The target is the bacterial protein antitoxin epsilon 2.

Target sequence: MAVTYEKTFEIEIINELSASVYNRVLNYVLNHELDTKNTRLLEVNLLNQLEVAQEVDLFQQPFEELQAIHEYWRSMNQYSKQILTKEKVA

Starting binder sequence: MSARLRHAAVQILVILLVEASPEGQEYLDRYVDIVETSESEEEKDERMEELQEEMEEALEEVERRRRQ

Structure prediction before any mutation:
Amino acid sequence: MAVTYEKTFEIEIINELSASVYNRVLNYVLNHELDTKNTRLLEVNLLNQLEVAQEVDLFQQPFEELQAIHEYWRSMNQYSKQILTKEKVA
Amino acid sequence: MSARLRHAAVQILVILLVEASPEGQEYLDRYVDIVETSESEEEKDERMEELQEEMEEALEEVERRRRQ
Repeated sequence: MAVTYEKTFEIEIINELSASVYNRVLNYVLNHELDTKNTRLLEVNLLNQLEVAQEVDLFQQPFEELQAIHEYWRSMNQYSKQILTKEKVA
Repeated sequence: MSARLRHAAVQILVILLVEASPEGQEYLDRYVDIVETSESEEEKDERMEELQEEMEEALEEVERRRRQ
């Protein structure tokens, strides 16, 4: 039971972080069409694949892998905020 | 990391690097090549893993420079 609670909590955090990154990237791509001519195919694939990927078998991963996945998405959340900031809007 | 999650991560990394680095266009071209020319899902995932590792290093370099 304790291990189950720790895994569930990690999975919830992973899902929140990846959704935040996904939405940030999606909104950026949709608003910057002039700078991303070759990324239109990527836009369609990103929408389809991220929705599926967020539901991938996280419950079957060992806790250490969940912690690594958590760290990965925490870093991606930080990088996406820094790179896709208002400096690119100007 | 599952192949689906890796593919999503690669797409995100490509977009971030296109915006952050002149090298981003080269990564986009490599991503498209992987998607279009891989003969199996296993080959595609292996090529995506290699690309992911290179892009992660490039992104860390970009982040390091922004903090300086």

Every structure and outcome here is a prediction drawn from a modelled interface, not a measurement.

In which direction does L59Y shift predicted affinity? Downward. Leu59, on the binder's third helix, rests against target Tyr79, whereas the tyrosine variant finds no reliable bound position. A larger ring with a polar tip may fit poorly here.

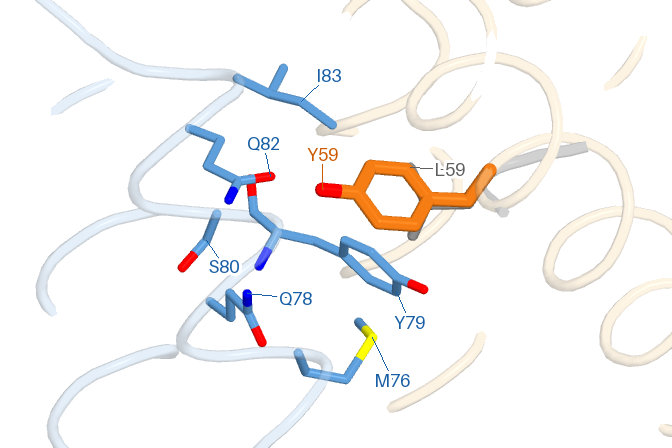
L59Y is overlaid on the earlier pose near target Met76, Tyr79 and Ile83, with the old side chain gray, the new one orange and target residues blue. Each close-up shows one of several predicted models, with close polar atoms joined by dashes; the text counts only contacts that most of the models share.

Is the E19D variant predicted to lose affinity? Yes. Glu19, on the binder's first helix, hydrogen-bonds to target Tyr28 and lies against both that ring and Leu84. With aspartate, the complex cannot be modelled confidently. The charge is unchanged, so the shorter reach is a likely cause.

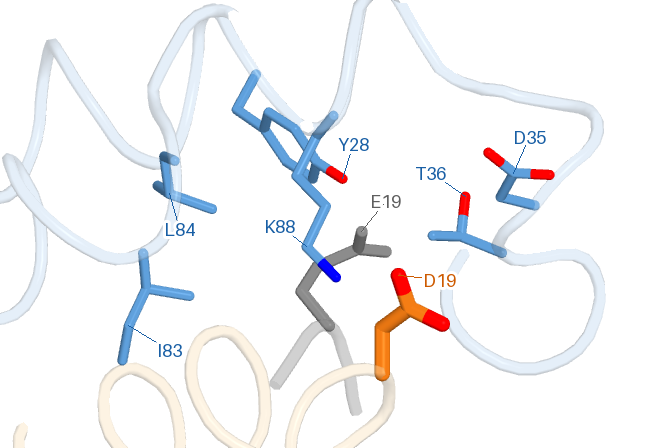
E19D is overlaid on the earlier pose near target Tyr28, Ile83 and Leu84.

How would you describe the impact of I12L on modelled binding? Negative. Ile12, on the binder's first helix, sits among target Val21, Val25, Leu50, Trp73 and Met76, and the leucine variant has no dependable pose. Both side chains are hydrophobic and equal in size, which suggests that shape matters in this design.

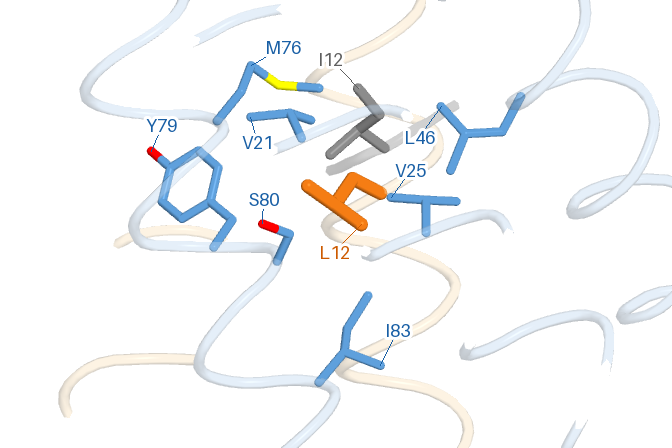
I12L is shown with target Val21, Val25 and Met76.

Gain, loss or no change from I12K? A large predicted loss, with no trustworthy placement of the binder. Lysine would bring a charge into that same hydrophobic cluster, probably giving up its surrounding water without finding a partner.

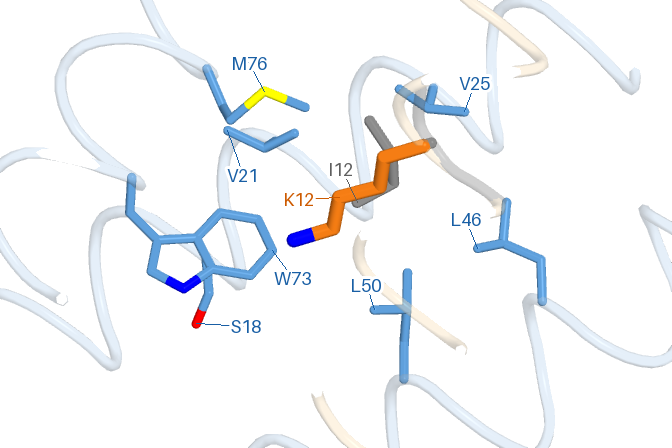
I12K is overlaid on the earlier pose among target Val21, Val25, Trp73 and Met76.

Which word fits the L5K variant's predicted binding, stronger or weaker? Stronger, and it becomes the current lead. Early in the binder's first helix, Leu5 touches target Ile69 and Trp73, while Lys5 lies against target Glu55 instead. The opposite charges may attract enough to offset losses elsewhere: binder Ala9 leaves target Tyr72, and binder Ile12 leaves target Trp73 and Met76.

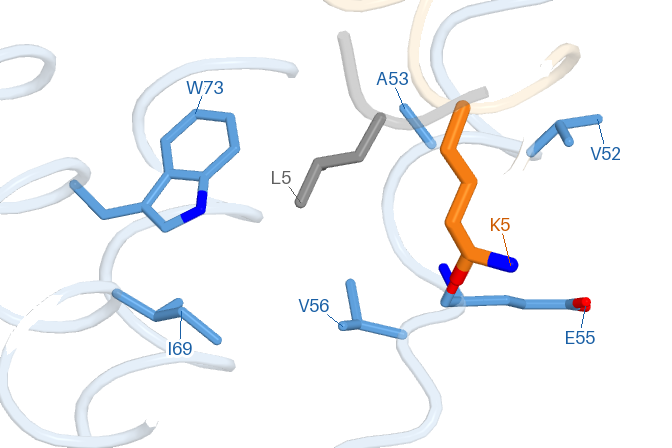
L5K is shown with target Glu55, Ile69 and Trp73.

Would you expect E63R to destabilise the complex? Yes, it is predicted to. This position on the binder's third helix touches target Tyr79 with either side chain, and binder Ile12 even regains target Trp73 and Met76. The contacts do not explain the decline.

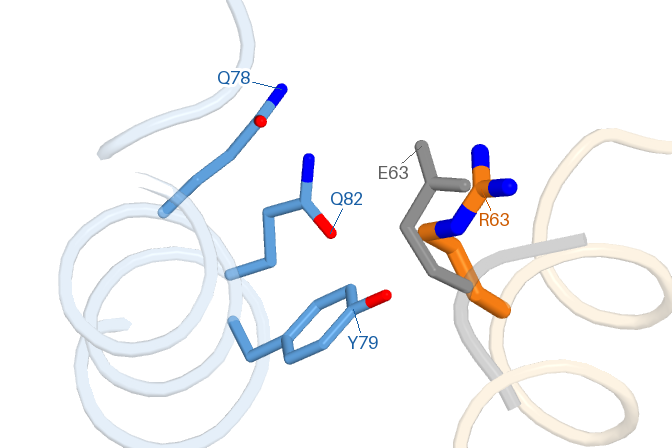
E63R is shown with target Gln78, Tyr79 and Gln82.

Which way does V32E move affinity? Down, by prediction. Neither valine nor glutamate at this spot on the binder's second helix holds a steady contact with the target, yet the binder docks differently. The added charge may therefore act indirectly.

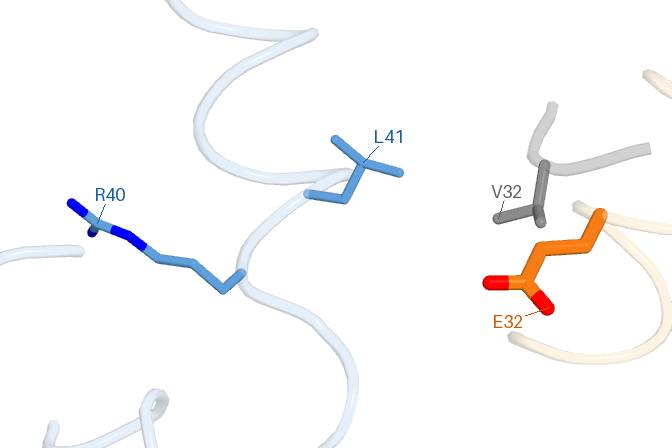
V32E is shown with target Arg40 and Leu41.

Does the E19D/E63D variant lose affinity? Yes, computed affinity falls. Binder Asp19 keeps the hydrogen bond to target Tyr28 but loses the packing against Tyr28 and Leu84, while binder Asp63 still meets target Tyr79. Lost packing would fit the earlier E19D result, though this round cannot separate the two substitutions.

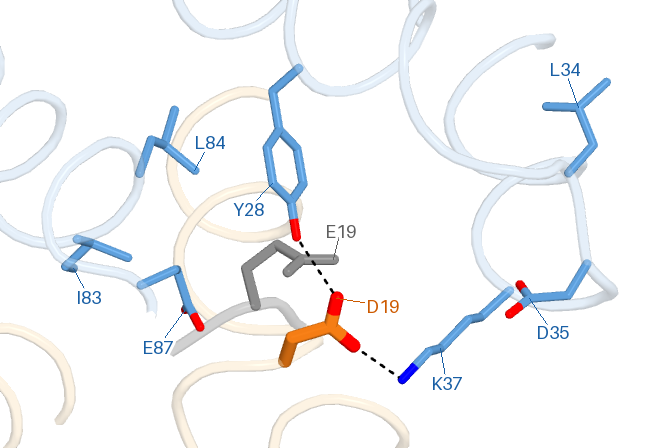
E19D is shown with target Tyr28, Ile83 and Leu84.

What impact does Y31T/E60D have on predicted binding? A negative one. Position 31, on the binder's second helix, has no lasting target contact in either the current lead or the variant. On the third helix, Glu60 only grazes target Tyr79, whereas Asp60 hydrogen-bonds to it. That apparent gain leaves the outcome unexplained.

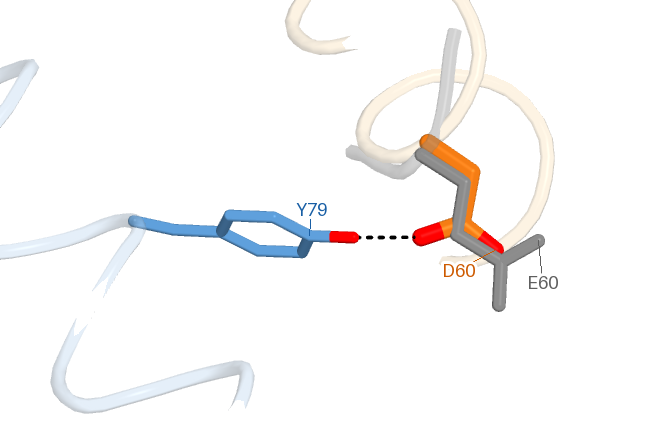
E60D is shown with target Tyr79.

Is L59F/E63V a gain, a loss or no change? A predicted loss. Binder Phe59 extends leucine's contact with target Tyr79 to Met76 and Ile83, and binder Val63 stays on Tyr79. Other contacts appear too, but binder Glu56 loses its hydrogen bond to target Tyr72. The pair may seat the third helix less well despite the wider contact.

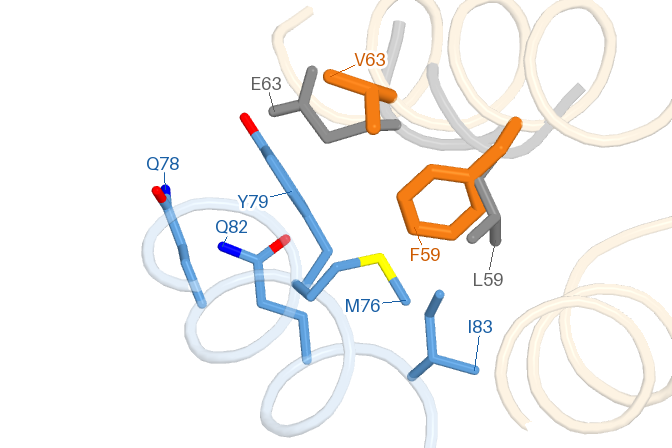
L59F/E63V is shown with target Met76, Tyr79 and Ile83.

Is binding stronger or weaker with K5F? Weaker, as modelled. Binder Phe5 trades lysine's contact with target Glu55 for Val56, Ile69 and Trp73, and the binder shifts. Leucine also touches Ile69 and Trp73 and also trails lysine, so simply covering this patch with a hydrophobic group seems insufficient.

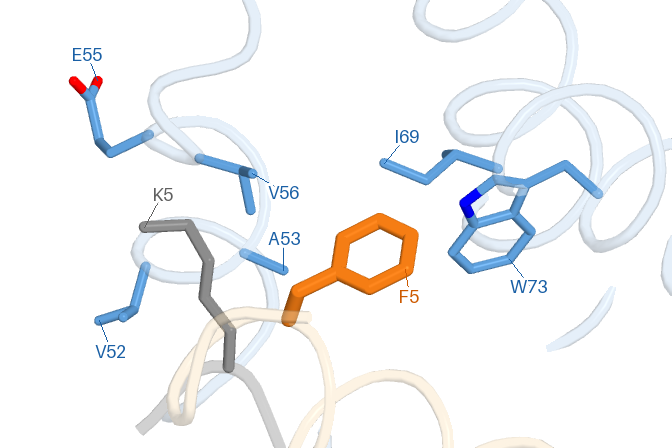
K5F is shown with target Glu55, Val56, Ile69 and Trp73.

Should E19S destabilise the complex? Yes, the prediction is a less stable complex. Binder Ser19 still touches and hydrogen-bonds to target Tyr28, but no longer reaches Leu84. As with aspartate, the hydrogen bond appears to be only part of what glutamate offers.

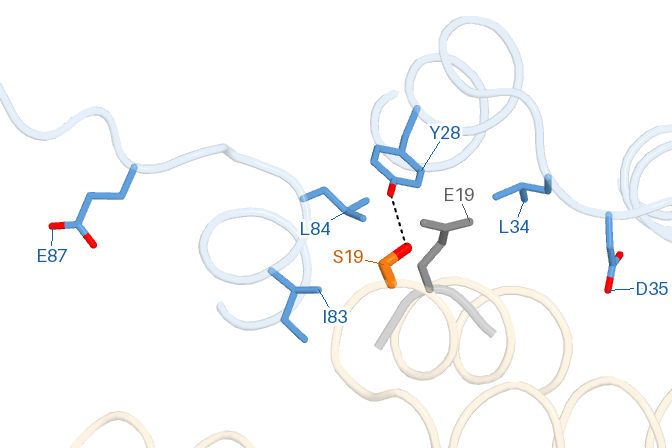
E19S is shown with target Tyr28, Ile83 and Leu84.

Does E19Y send predicted affinity up or down? Sharply down. Binder Glu19 fits against target Tyr28 and Leu84, but tyrosine yields no convincing bound arrangement. A rigid ring may be too bulky for a site that suits a slender, flexible side chain.

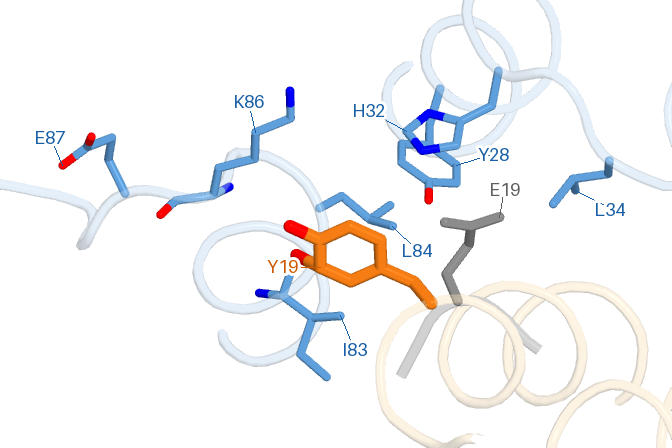
E19Y is shown with target Tyr28, His32 and Leu84.

Does the E63M variant lose affinity? No, it is predicted to gain, and the current lead now carries L5K/E63M. Binder Glu63 touches only target Tyr79, while Met63 also reaches Gln82 and Ile83. Nearby, binder Glu60 now leans on target Tyr79 and hydrogen-bonds to it. A long, uncharged side chain plausibly suits this partly hydrophobic surface better than charged ones or the short valine.

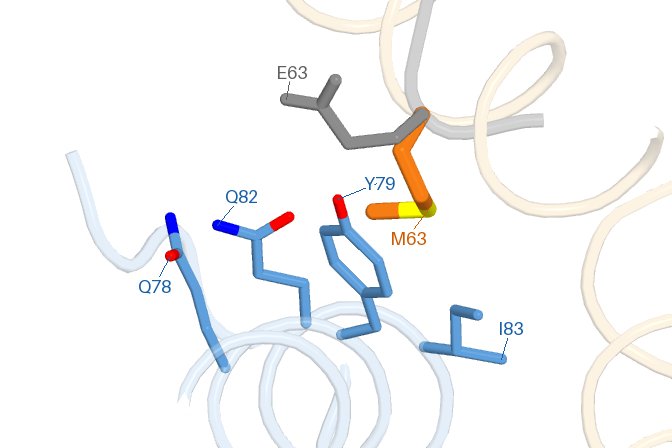
E63M is shown with target Tyr79, Gln82 and Ile83.

How would you describe the effect of I12L/R66A on computed binding? Negligible, so neither substitution is kept. Binder Leu12 retains isoleucine's contacts with target Val21, Tyr22 and Val25 and adds Trp73 and Met76. On the binder's third helix, Ala66 gives up arginine's faint touch on target Gln82 and Ile83. Since I12L alone sets back the starting design, its effect may depend on the surrounding sequence.

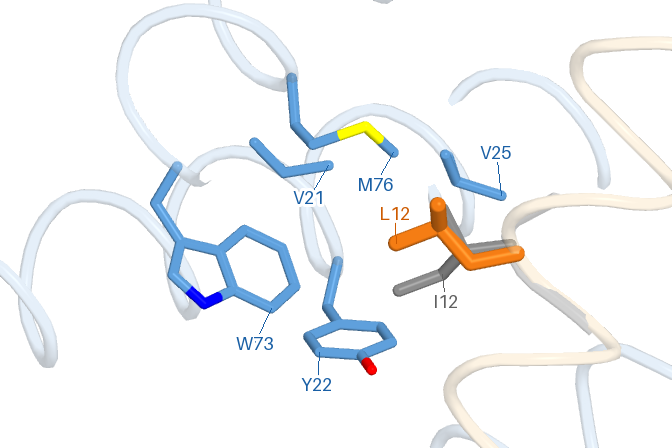
I12L is shown with target Val21, Tyr22, Val25, Trp73 and Met76.

Gain, loss or no change from R4A? Essentially no predicted change, and the current lead stays. Arg4, on the binder's first helix, lies against target Leu47 and Leu50, while Ala4 meets target Val52 in a shifted pose. Binder Gln11 trades target Val44 for Leu46, and binder Val14 picks up target Leu42. These rearrangements may compensate for the smaller side chain.

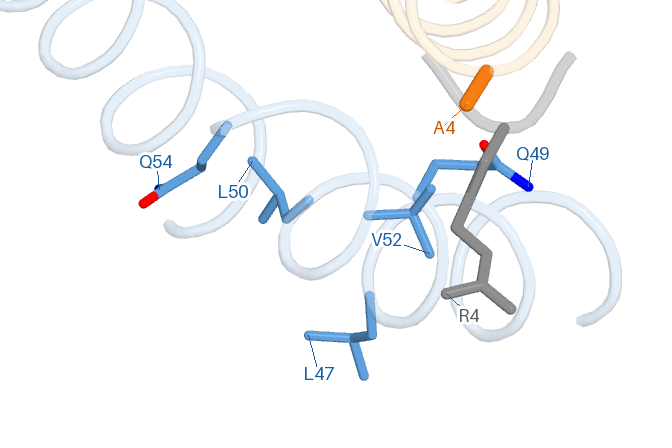
R4A is shown with target Leu47, Leu50 and Val52.

Stronger or weaker: which describes binding with K5M/E56D? Stronger, by prediction, and both substitutions are kept. In the current lead, binder Lys5 touches target Gln54 and forms a salt bridge with Glu55. Met5 instead settles against target Leu58 and Trp73, while Asp56, on the binder's third helix, preserves glutamate's hydrogen bond and packing with target Tyr72. The binder shifts, bringing its Met1 and Ala9 onto that same tyrosine. Flexible methionine may fit where leucine and phenylalanine do not, but neither substitution can be credited alone.

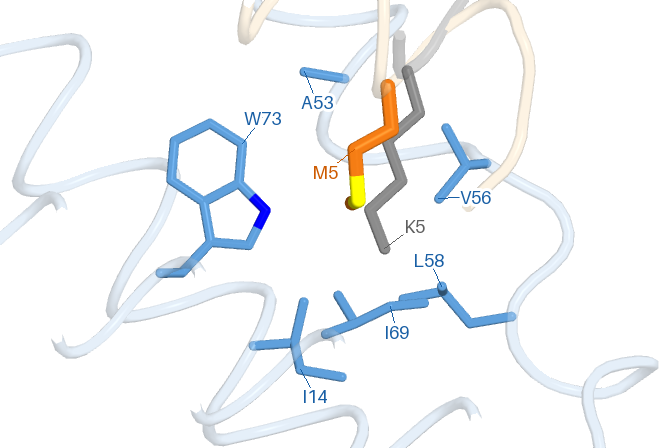
K5M is shown near target Leu58, Ile69 and Trp73, with the old binder overlaid on the new pose.

The best design overall carries L5M/E56D/E63M relative to the start and is predicted to bind far better.

Final binder sequence: MSARMRHAAVQILVILLVEASPEGQEYLDRYVDIVETSESEEEKDERMEELQEEMDEALEEVMRRRRQ

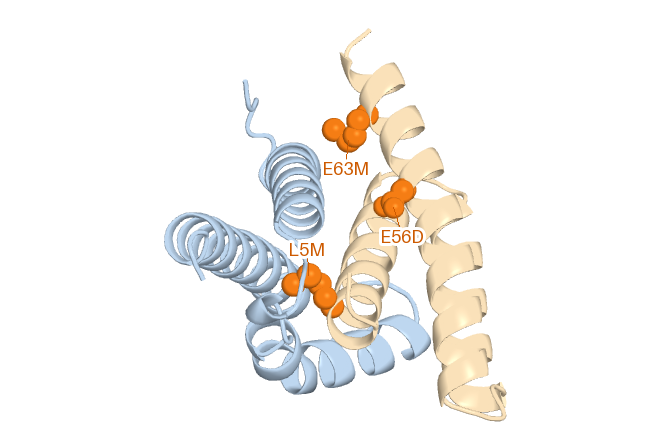
The whole final complex is shown with the target pale blue, the binder pale orange and the side chains that differ from the start as orange spheres.

The predictions favor a binder whose first helix lays hydrophobic side chains along the target's helices: Ile12 against target Val21, Val25, Trp73 and Met76, Ile15 against target Val25, Val29 and Leu42, and Leu16 against target Ser80, Ile83 and Leu84. At binder position 19 they favor glutamate, which both hydrogen-bonds to target Tyr28 and reaches Leu84. Binder position 5 does best with a long, flexible side chain, either lysine or, better still when paired with Asp56, methionine.

On the binder's third helix, the favored arrangement is an acidic residue at 56 hydrogen-bonding to target Tyr72, Leu59 and Glu60 against target Tyr79, and Met63 spanning target Tyr79, Gln82 and Ile83. The predictions argue most strongly against lysine at binder position 12 and tyrosine at 19. They also disfavor shorter side chains at 19, phenylalanine at 5, tyrosine at 59, arginine at 63 and glutamate at 32. Extra contacts alone do not reliably signal a better design.